The starting design was a 120-residue nanobody whose binding loops lay against CutA1, a divalent ion tolerance family protein from Pseudomonadota. All structures and binding outcomes here were computed, with no measurements behind them.

Target sequence: MIGDLPGDGSDIRLVYCPFADEEEARTIARTVVREQLAACANIMAPALAICHWQGELTETAEVPVLFKTALPQSKALVARIVHLHSYDEPAVLVLPVDYCPPSFRAWVMGQTLAID

Starting nanobody: EVQLVESGGGVVQPGRSLRLSCAASGFTGRIKIVHWVRQAPGKGLEWIGNIGVLDRTKYNPSLKSLVTISRDDSTNTLYLQMNSLRAEDTAIYYCAREYHTFYGSYFDYWGKGTLVTVSS

Folding the sequences together gives this model.
């Protein structure tokens, strides 16, 4: 059913990335929005990352951010986030969008215009 | 080869200032977080502070008023400025790179250290 939706959001992407702390998240979010690599960024409440490391389960507090961007900008946005991120190997995920209202799509496209 | 090399140590009189350097070479990609650590004679390691992306710094609270960490990306060099030196600041000073992934972090490279002796 969902796979049959119109492609109104098919050229929109969400980029998910946790950051080491809120100051980093805020600084990087402001940078990439100012550079028009993302239309906006939602800085979320802190989350616990539970992972295996050196034979133990660890818990690390991180600040997730959800960026809203256009497909043509998504690779550049990911590269910029990786460059700015305090981690050498950050978790950065690009998520597809099946649908969004046309006015939101138009706004995202207008906020992420880049020169080729 | 990947290296961190400290320099600028030596004998200094109490009350003076000294700037140490940490030259980084051979790294693939950008160096993100570097720490300064020292070891006084007969003591364990003491963390001084670090500098990360966007030149964000963090310091050991007991040393914060006496030290400043900076970096120059054009020369790939980190600096430790120490002011109002005291005899208790006599130590071997090391820089160390923290490699940080989504699942954990570790110190993967250490310099060999530079000796600072504070004496009359």
């Amino acid at each position: 059913m969902i796979g049959d939706l119109p492609g109104d959001g098919s050229d929109i992407r969400l980029v998910y990335c946790p950051f080491a702390d809120e100051e980093e998240a805020r600084t990087i979010a402001r940078t990439v929005v100012r550079e028009q690599l993302a239309a906006c960024a939602n800085i979320m409440a802190p989350a616990l990352a539970i992972c295996h490391w050196q034979g133990e389960l660890t818990e690390t507090a991180e600040v997730p951010v959800l960026f809203k961007t256009a497909l043509p900008q998504s690779k550049a946005l990911v590269a910029r986030i990786v460059h700015l991120h305090s981690y050498d190997e950050p978790a950065v995920l690009v998520l597809p969008v099946d649908y969004c209202p046309p006015s939101f799509r138009a706004w995202v496209m207008g906020q992420t215009l880049a020169i080729d | 080869e990947v290296q961190l090399v400290e320099s600028g140590g030596g004998v200094v009189q109490p009350g003076r200032s000294l700037r140490l350097s940490c030259a980084a070479s051979g790294f693939t990609g950008r160096i993100k977080i570097v720490h300064w650590v020292r070891q006084a004679p007969g003591k364990g390691l003491e963390w001084i502070g670090n500098i990360g992306v966007l030149d964000r710094t963090k310091y050991n609270p007991s040393l914060k008023s006496l030290v400043t960490i900076s970096r120059d990306d054009s020369t790939n060099t980190l600096y430790l400025q120490m002011n109002s030196l005291r005899a208790e600041d006599t130590a071997i000073y090391y820089c160390a790179r923290e490699y940080h992934t989504f699942y954990g972090s570790y110190f993967d490279y250490w310099g060999k250290g530079t000796l600072v002796t504070v004496s009359s």

Numbering runs sequentially along each chain, not by an antibody scheme. In the binder's CDR3, H100 and F102 paired backbone to backbone with the target loop at D88 and E89. Binder Y99 hydrogen-bonded to target E89, while Y103 and Y106 rested on target W53. From CDR1, K32 hydrogen-bonded to the backbone of target V82, H85 and Y87. In CDR2, L54 lay against target T27, and R56 formed salt bridges with target D21 and E23.

## Mutant 1: R30K/R56Q/F102I

Compared with the parent sequence, the binder carrying R30K/R56Q/F102I showed a predicted loss of affinity. It could not be placed reliably on the target, so its contacts were unknown. Glutamine lacks the charge that R56 had offered target D21 and E23, and isoleucine lacks the ring that F102 had laid on target P90 and A91. Either loss may have mattered, whereas R30 had made no lasting contact. The parent was kept.

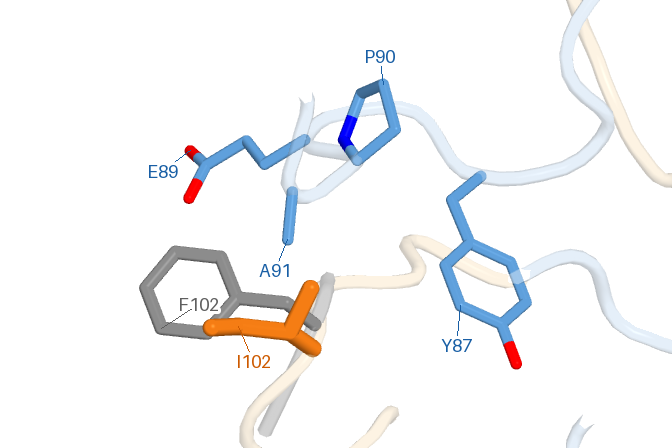
F102I beside target Y87, E89, P90 and A91, with the old side chain gray, the new one orange and target residues blue. Only one of the repeated predictions is pictured each time, with dashes for its possible hydrogen bonds; only those that persist from model to model count as bonds in the text.

## Mutant 2: R30P/I31V/H100R

With R30P/I31V/H100R, the binder was predicted to grip the target about as well as before. In CDR1, P30 only grazed target D88, and position 31 stayed disengaged. R100 reproduced histidine's packing on target Y87 and its hydrogen bonds to target D88 and E89. Those bonds used the binder's main chain, which probably explained the tolerance. The substitutions were not adopted.

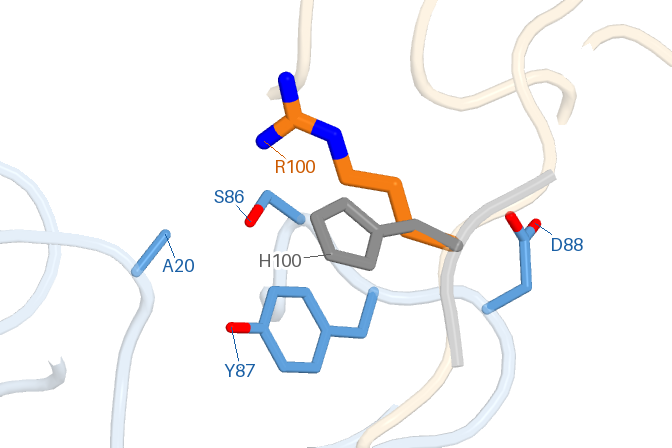
H100R with target A20, S86, Y87 and D88.

## Mutant 3: Y103I

Predicted binding under Y103I was preserved. The isoleucine in CDR3 still leaned on target W53 and also reached target C51, suggesting that tyrosine's ring and hydroxyl were dispensable here. The parent sequence stayed unchanged.

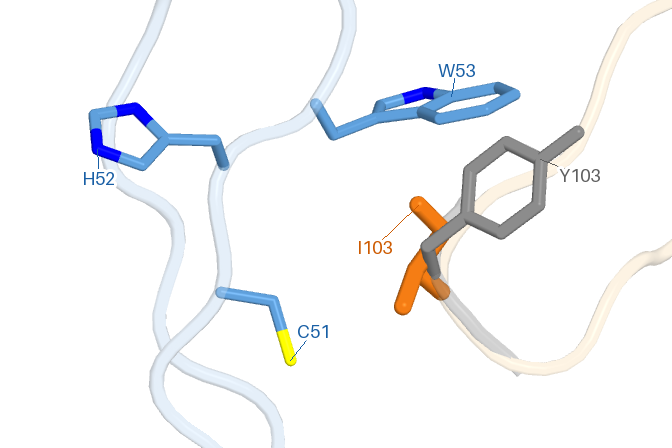
Y103I next to target C51, H52 and W53.

## Mutant 4: R56L/Y99R/Y103F

In the presence of R56L/Y99R/Y103F, modelled binding appeared greatly diminished, and no dependable pose emerged. Leucine could not replace the salt bridges from R56 to target D21 and E23, and Y99R removed a ring that had lain on target D88 and E89. Y103F, beside target W53, was chemically the mildest change, but the effects could not be separated. The mutant was dropped.

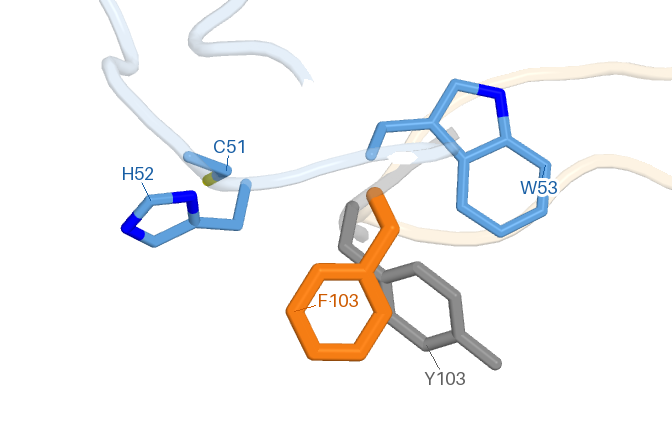
Y103F near target C51, H52 and W53, with the variant laid onto the earlier design's pose.

## Mutant 5: Y103A

The Y103A variant's predicted grip on the target was tighter than before. Alanine still touched target W53, while binder R56 gained packing on target E24 and F102 on target E89. Since isoleucine had merely matched tyrosine, a much smaller side chain may have let the binder settle more closely. This mutant became the parent sequence.

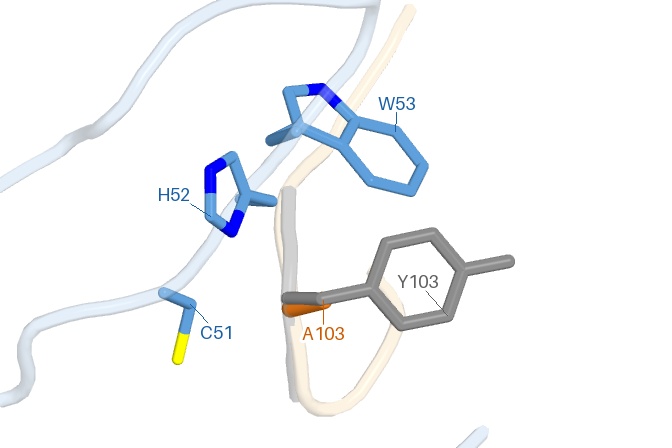
Y103A alongside target C51, H52 and W53.

## Mutant 6: R56S/S105R

The R56S/S105R variant seemed, by prediction, to bind less strongly than the parent sequence. R56 had lain against target E23 and E24, forming a salt bridge with the latter. Serine kept none of this, and binder K58 also lost its salt bridge to target D21. In CDR3, position 105 retained its backbone hydrogen bond to target W53, so withdrawal from the acidic patch was the likelier cause. Neither substitution was kept.

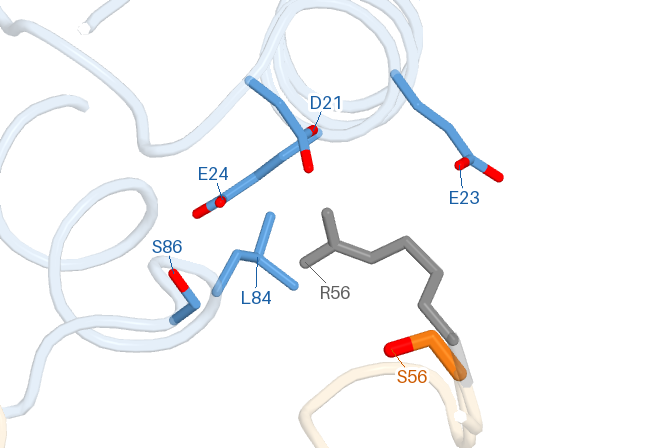
R56S with target D21, E23, E24, L84 and S86.

## Mutant 7: L54Q/G104W/Y106W

Relative to the parent sequence, the binder carrying L54Q/G104W/Y106W showed essentially no change in computed affinity. Where G104 had only brushed target W53, tryptophan packed on both it and target T58, and W106 maintained tyrosine's contact with target W53. However, binder Q54 only skimmed target T27 and L84, and R56 lost its salt bridge to target E24. Gains in CDR3 may have offset losses in CDR2. The parent remained in place.

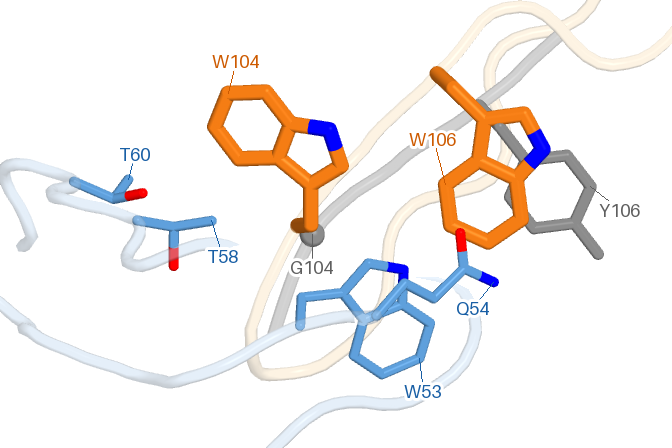
G104W/Y106W around target W53, Q54, T58 and T60.

## Mutant 8: V53T/H100R/Y106I

With V53T/H100R/Y106I, the binder was expected to grip the target better. In CDR2, V53 had rested on target L84, H85 and S86; threonine, which adds a hydroxyl, packed on target L84 and hydrogen-bonded to its backbone. R100 kept histidine's contacts, while I106 left target W53 and lightly touched target Q54. Elsewhere, binder R97 gained a salt bridge to target D88, and T101 and F102 gained packing on target W53 and P90, respectively. No substitution could be credited alone, and all three entered the parent sequence.

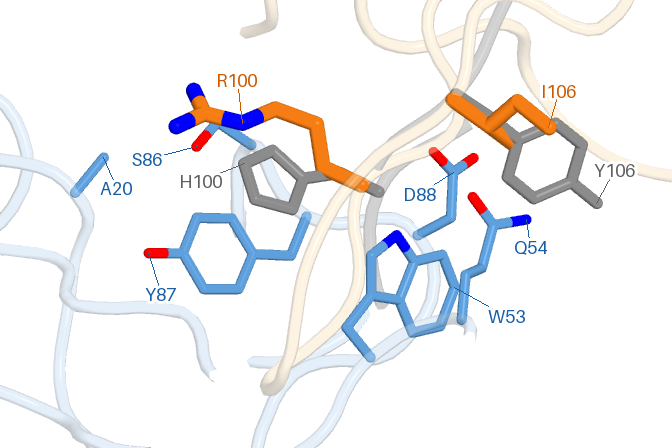
H100R/Y106I with target W53, Q54, S86, Y87 and D88.

## Mutant 9: I33T/L54F

Under I33T/L54F, predicted binding improved. Leucine had reached only target T27, whereas phenylalanine covered target T27, I28 and L84, a largely nonpolar helical surface suited to a broad ring. In CDR1, T33 touched target S86 more lightly than isoleucine had, and binder R100 gained a hydrogen bond to that serine. These gains apparently outweighed losing the T53 hydrogen bond to target L84 and the R56 salt bridge to target E24. Both substitutions were carried forward, their separate shares unknown.

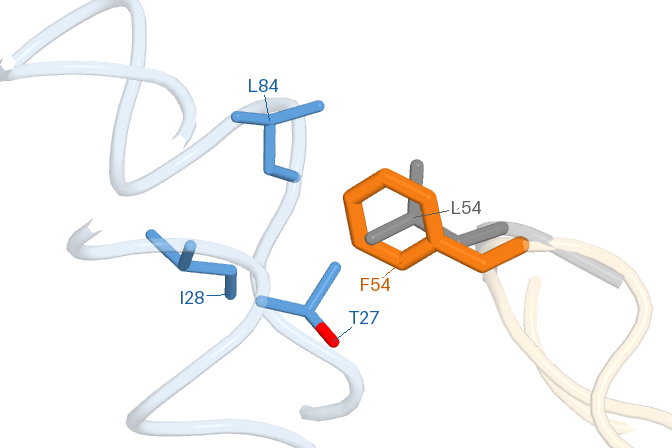
L54F against target T27, I28 and L84.

## Mutant 10: F54N/R56N/Y99K

With F54N/R56N/Y99K present, computed binding appeared sharply reduced. Small, polar N54 gave up the ring's packing and scarcely reached target T27. N56 lost the salt bridges to target D21 and E23, and binder K58 also let go of target D21. K99 replaced tyrosine's hydrogen bond to target E89 with a salt bridge, which did not rescue the combination. The parent was retained.

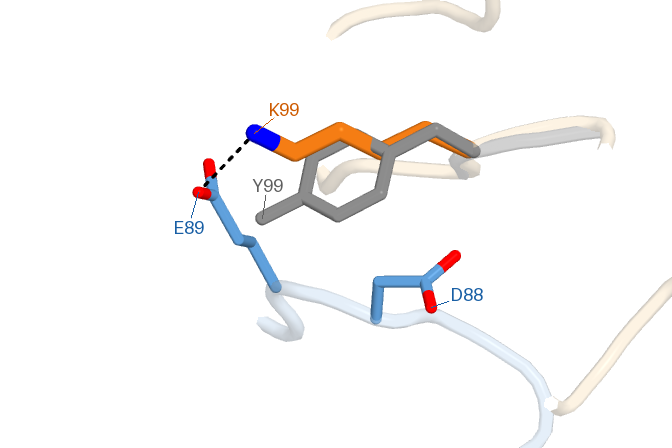
Y99K beside target D88 and E89.

## Mutant 11: K32N/R100S/F102W

The modelled grip of the K32N/R100S/F102W variant was looser than the parent's. N32 still hydrogen-bonded to the target backbone, but lost lysine's charge and its contacts with target V82 and D88. S100 preserved the main-chain pairing without arginine's hydrogen bond to target S86. Because W102 matched phenylalanine's contacts, the shortened side chains were the more plausible causes. The mutant was set aside.

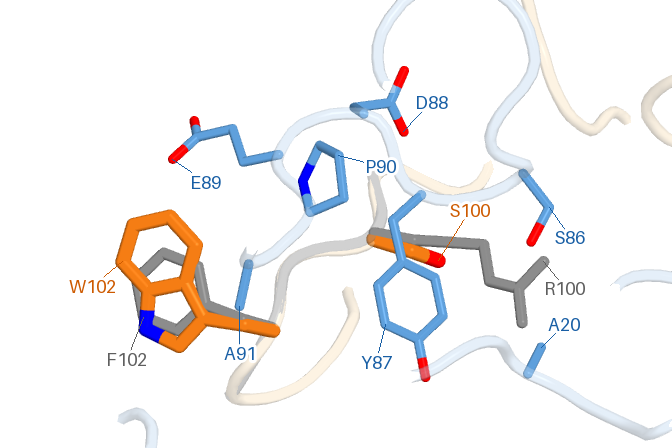
R100S/F102W along the target stretch from S86 to A91.

## Mutant 12: K32G/E98L/R100H

The prediction suggested that K32G/E98L/R100H bound far less strongly than the parent sequence. Glycine erased the K32 hydrogen bonds to the backbone of target V82, H85 and Y87, although binder R30 picked up similar bonds. Position 98 still only grazed target D88, and H100 lost the bond to target S86. Histidine had served in earlier parents, so suspicion fell mainly on losing lysine, whose ammonium group suits backbone carbonyls at a helix end. Nothing was carried forward.

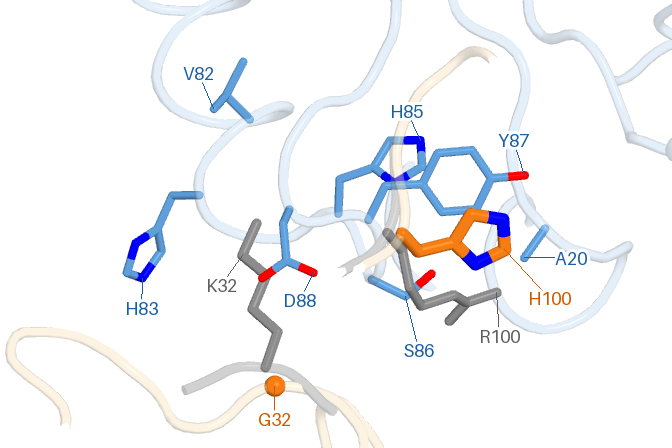
K32G/R100H with target V82, H83, H85, S86, Y87 and D88.

## Mutant 13: R30P/F102H

Against the parent sequence, the binder carrying R30P/F102H showed no appreciable change in predicted affinity. P30 made only glancing contact with target D88. H102 traded packing on target E89 and P90 for target Y87, while keeping contact with target A91 and the backbone bond to target E89. A different ring thus seemed acceptable, even though binder K58 lost its salt bridge. The parent stood.

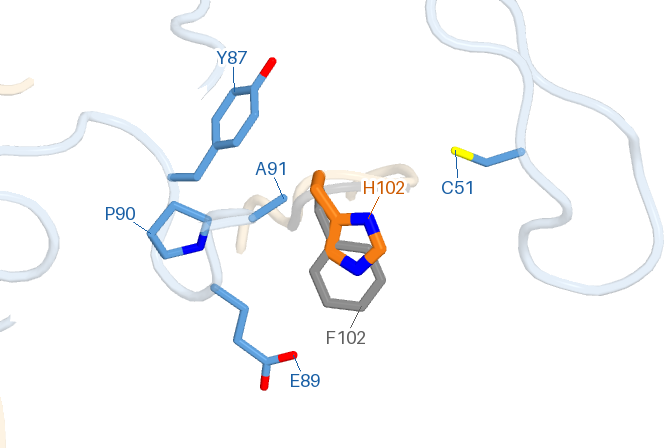
F102H among target C51, Y87, E89, P90 and A91.

## Mutant 14: Y99K/R100W/F102L

With Y99K/R100W/F102L, the binder was predicted to hold the target much more weakly. K99 again formed a salt bridge to target E89, but W100 lost the hydrogen bond to target S86. L102 touched only target A91 and no longer paired with the target backbone, and binder S105 lost its bond to target W53. CDR3 seemed to have partly loosened, though no single substitution could be blamed. The mutant was discarded.

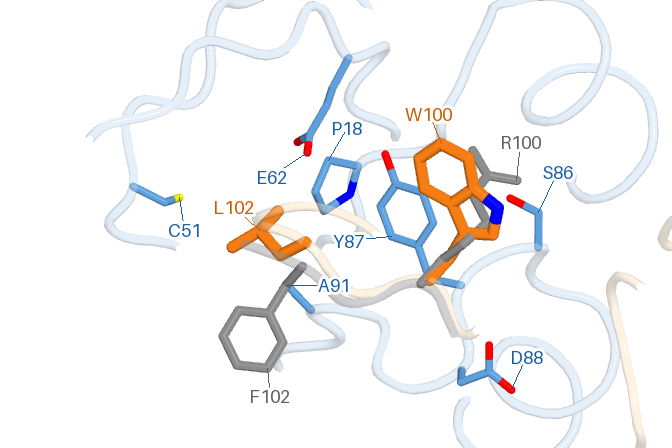
R100W/F102L near target C51, S86, Y87, D88 and A91.

## Mutant 15: G104P

Computed binding under G104P was severely impaired. Proline made more contact than glycine had, packing on target W53 and T58 and forming a backbone hydrogen bond to the former. Elsewhere, however, binder K58 lost its salt bridge to target D21, R100 its hydrogen bond to target S86, and T101 its packing on target W53. Tryptophan had been tolerated here in mutant 7, so proline's constrained backbone was a likelier problem than its size. Glycine was kept.

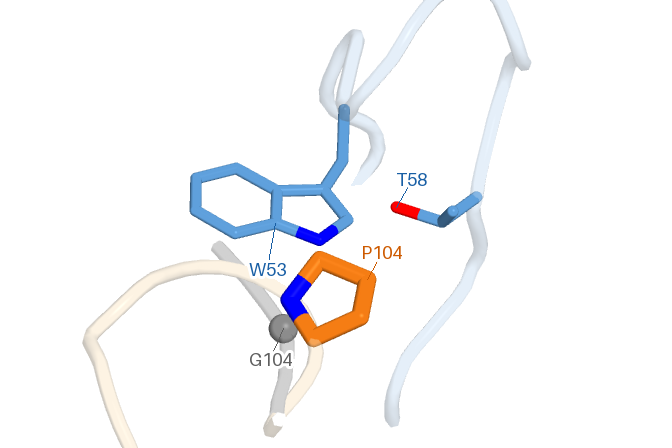
G104P next to target W53 and T58.

## Mutant 16: E98L/F102H

In the presence of E98L/F102H, predicted binding appeared unaffected. Leucine, like glutamate, hardly touched target D88. As in mutant 13, H102 lay on target Y87 and A91 with its backbone bond intact, and binder K58 lost its salt bridge. The tolerance of E98L strengthened the inference that K32G had driven the loss in mutant 12. The parent sequence was unchanged.

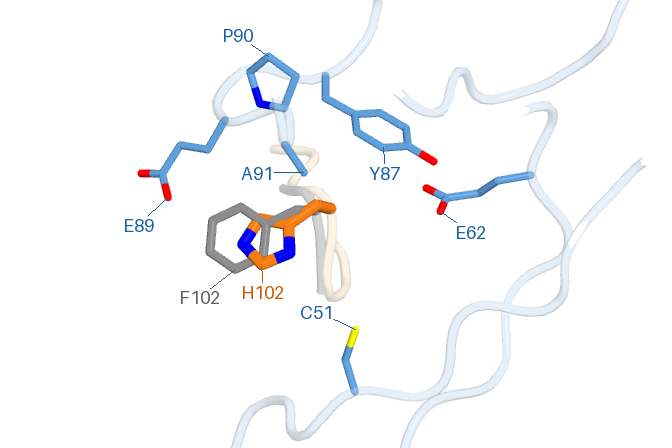
F102H with target C51, E62, Y87, E89, P90 and A91.

## Mutant 17: F54Y

The F54Y variant's expected grip was looser than before. Tyrosine kept the packing on target I28 and L84 and added a hydrogen bond to the latter's backbone, but lost contact with target T27. The new bond may not have repaid that loss and the cost of stripping water from the hydroxyl. Phenylalanine was retained.

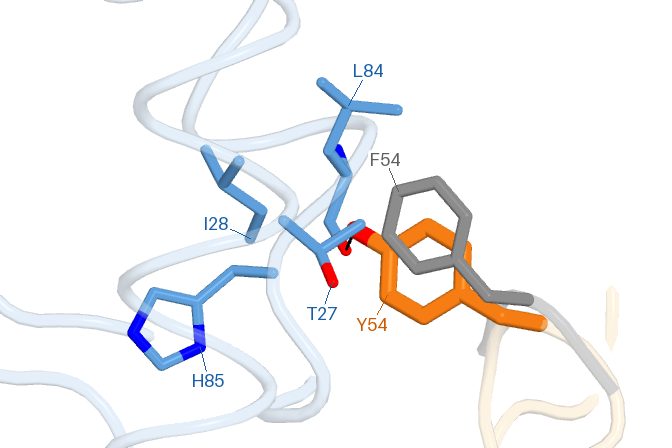
F54Y beside target T27, I28, L84 and H85.

## What the predictions favored

The best design was mutant 9, which carried I33T/V53T/L54F/H100R/Y103A/Y106I and was predicted to bind far better than the starting nanobody.

Final sequence: EVQLVESGGGVVQPGRSLRLSCAASGFTGRIKTVHWVRQAPGKGLEWIGNIGTFDRTKYNPSLKSLVTISRDDSTNTLYLQMNSLRAEDTAIYYCAREYRTFAGSIFDYWGKGTLVTVSS

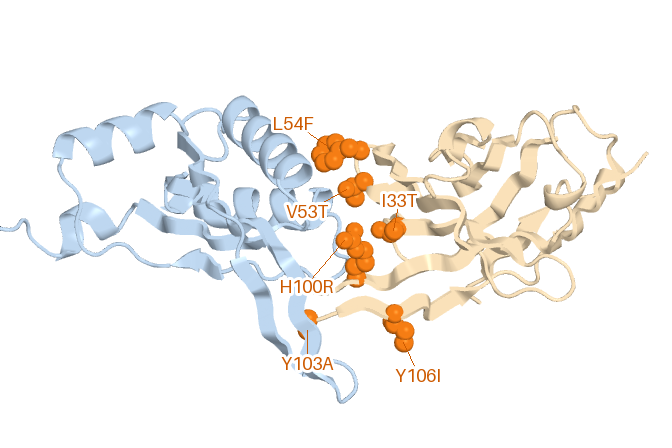
The whole final complex, with the target pale blue, the binder pale orange and side chains that differ from the start as orange spheres.

The predictions favored a binder that paired its backbone at positions 100 and 102 with target D88 and E89. Arginine at 100 could also reach target S86, and position 102 kept its pairing with phenylalanine, histidine or tryptophan. Positive side chains held the surrounding surface: K32 on the target backbone, R56 and K58 at the acidic patch around target D21, and R97 at target D88. Phenylalanine at 54 suited target T27, I28 and L84, and alanine was preferred at 103. Binder T33, T53 and I106 belonged to favorable combinations but were never tested alone.

The clearest things to avoid were proline at 104 and tyrosine in place of F54. Every mutant that replaced K32, R56 or Y99 also lost predicted affinity, although always alongside other substitutions. Overall, the predictions favored preserving these anchors over gaining a local contact at their expense.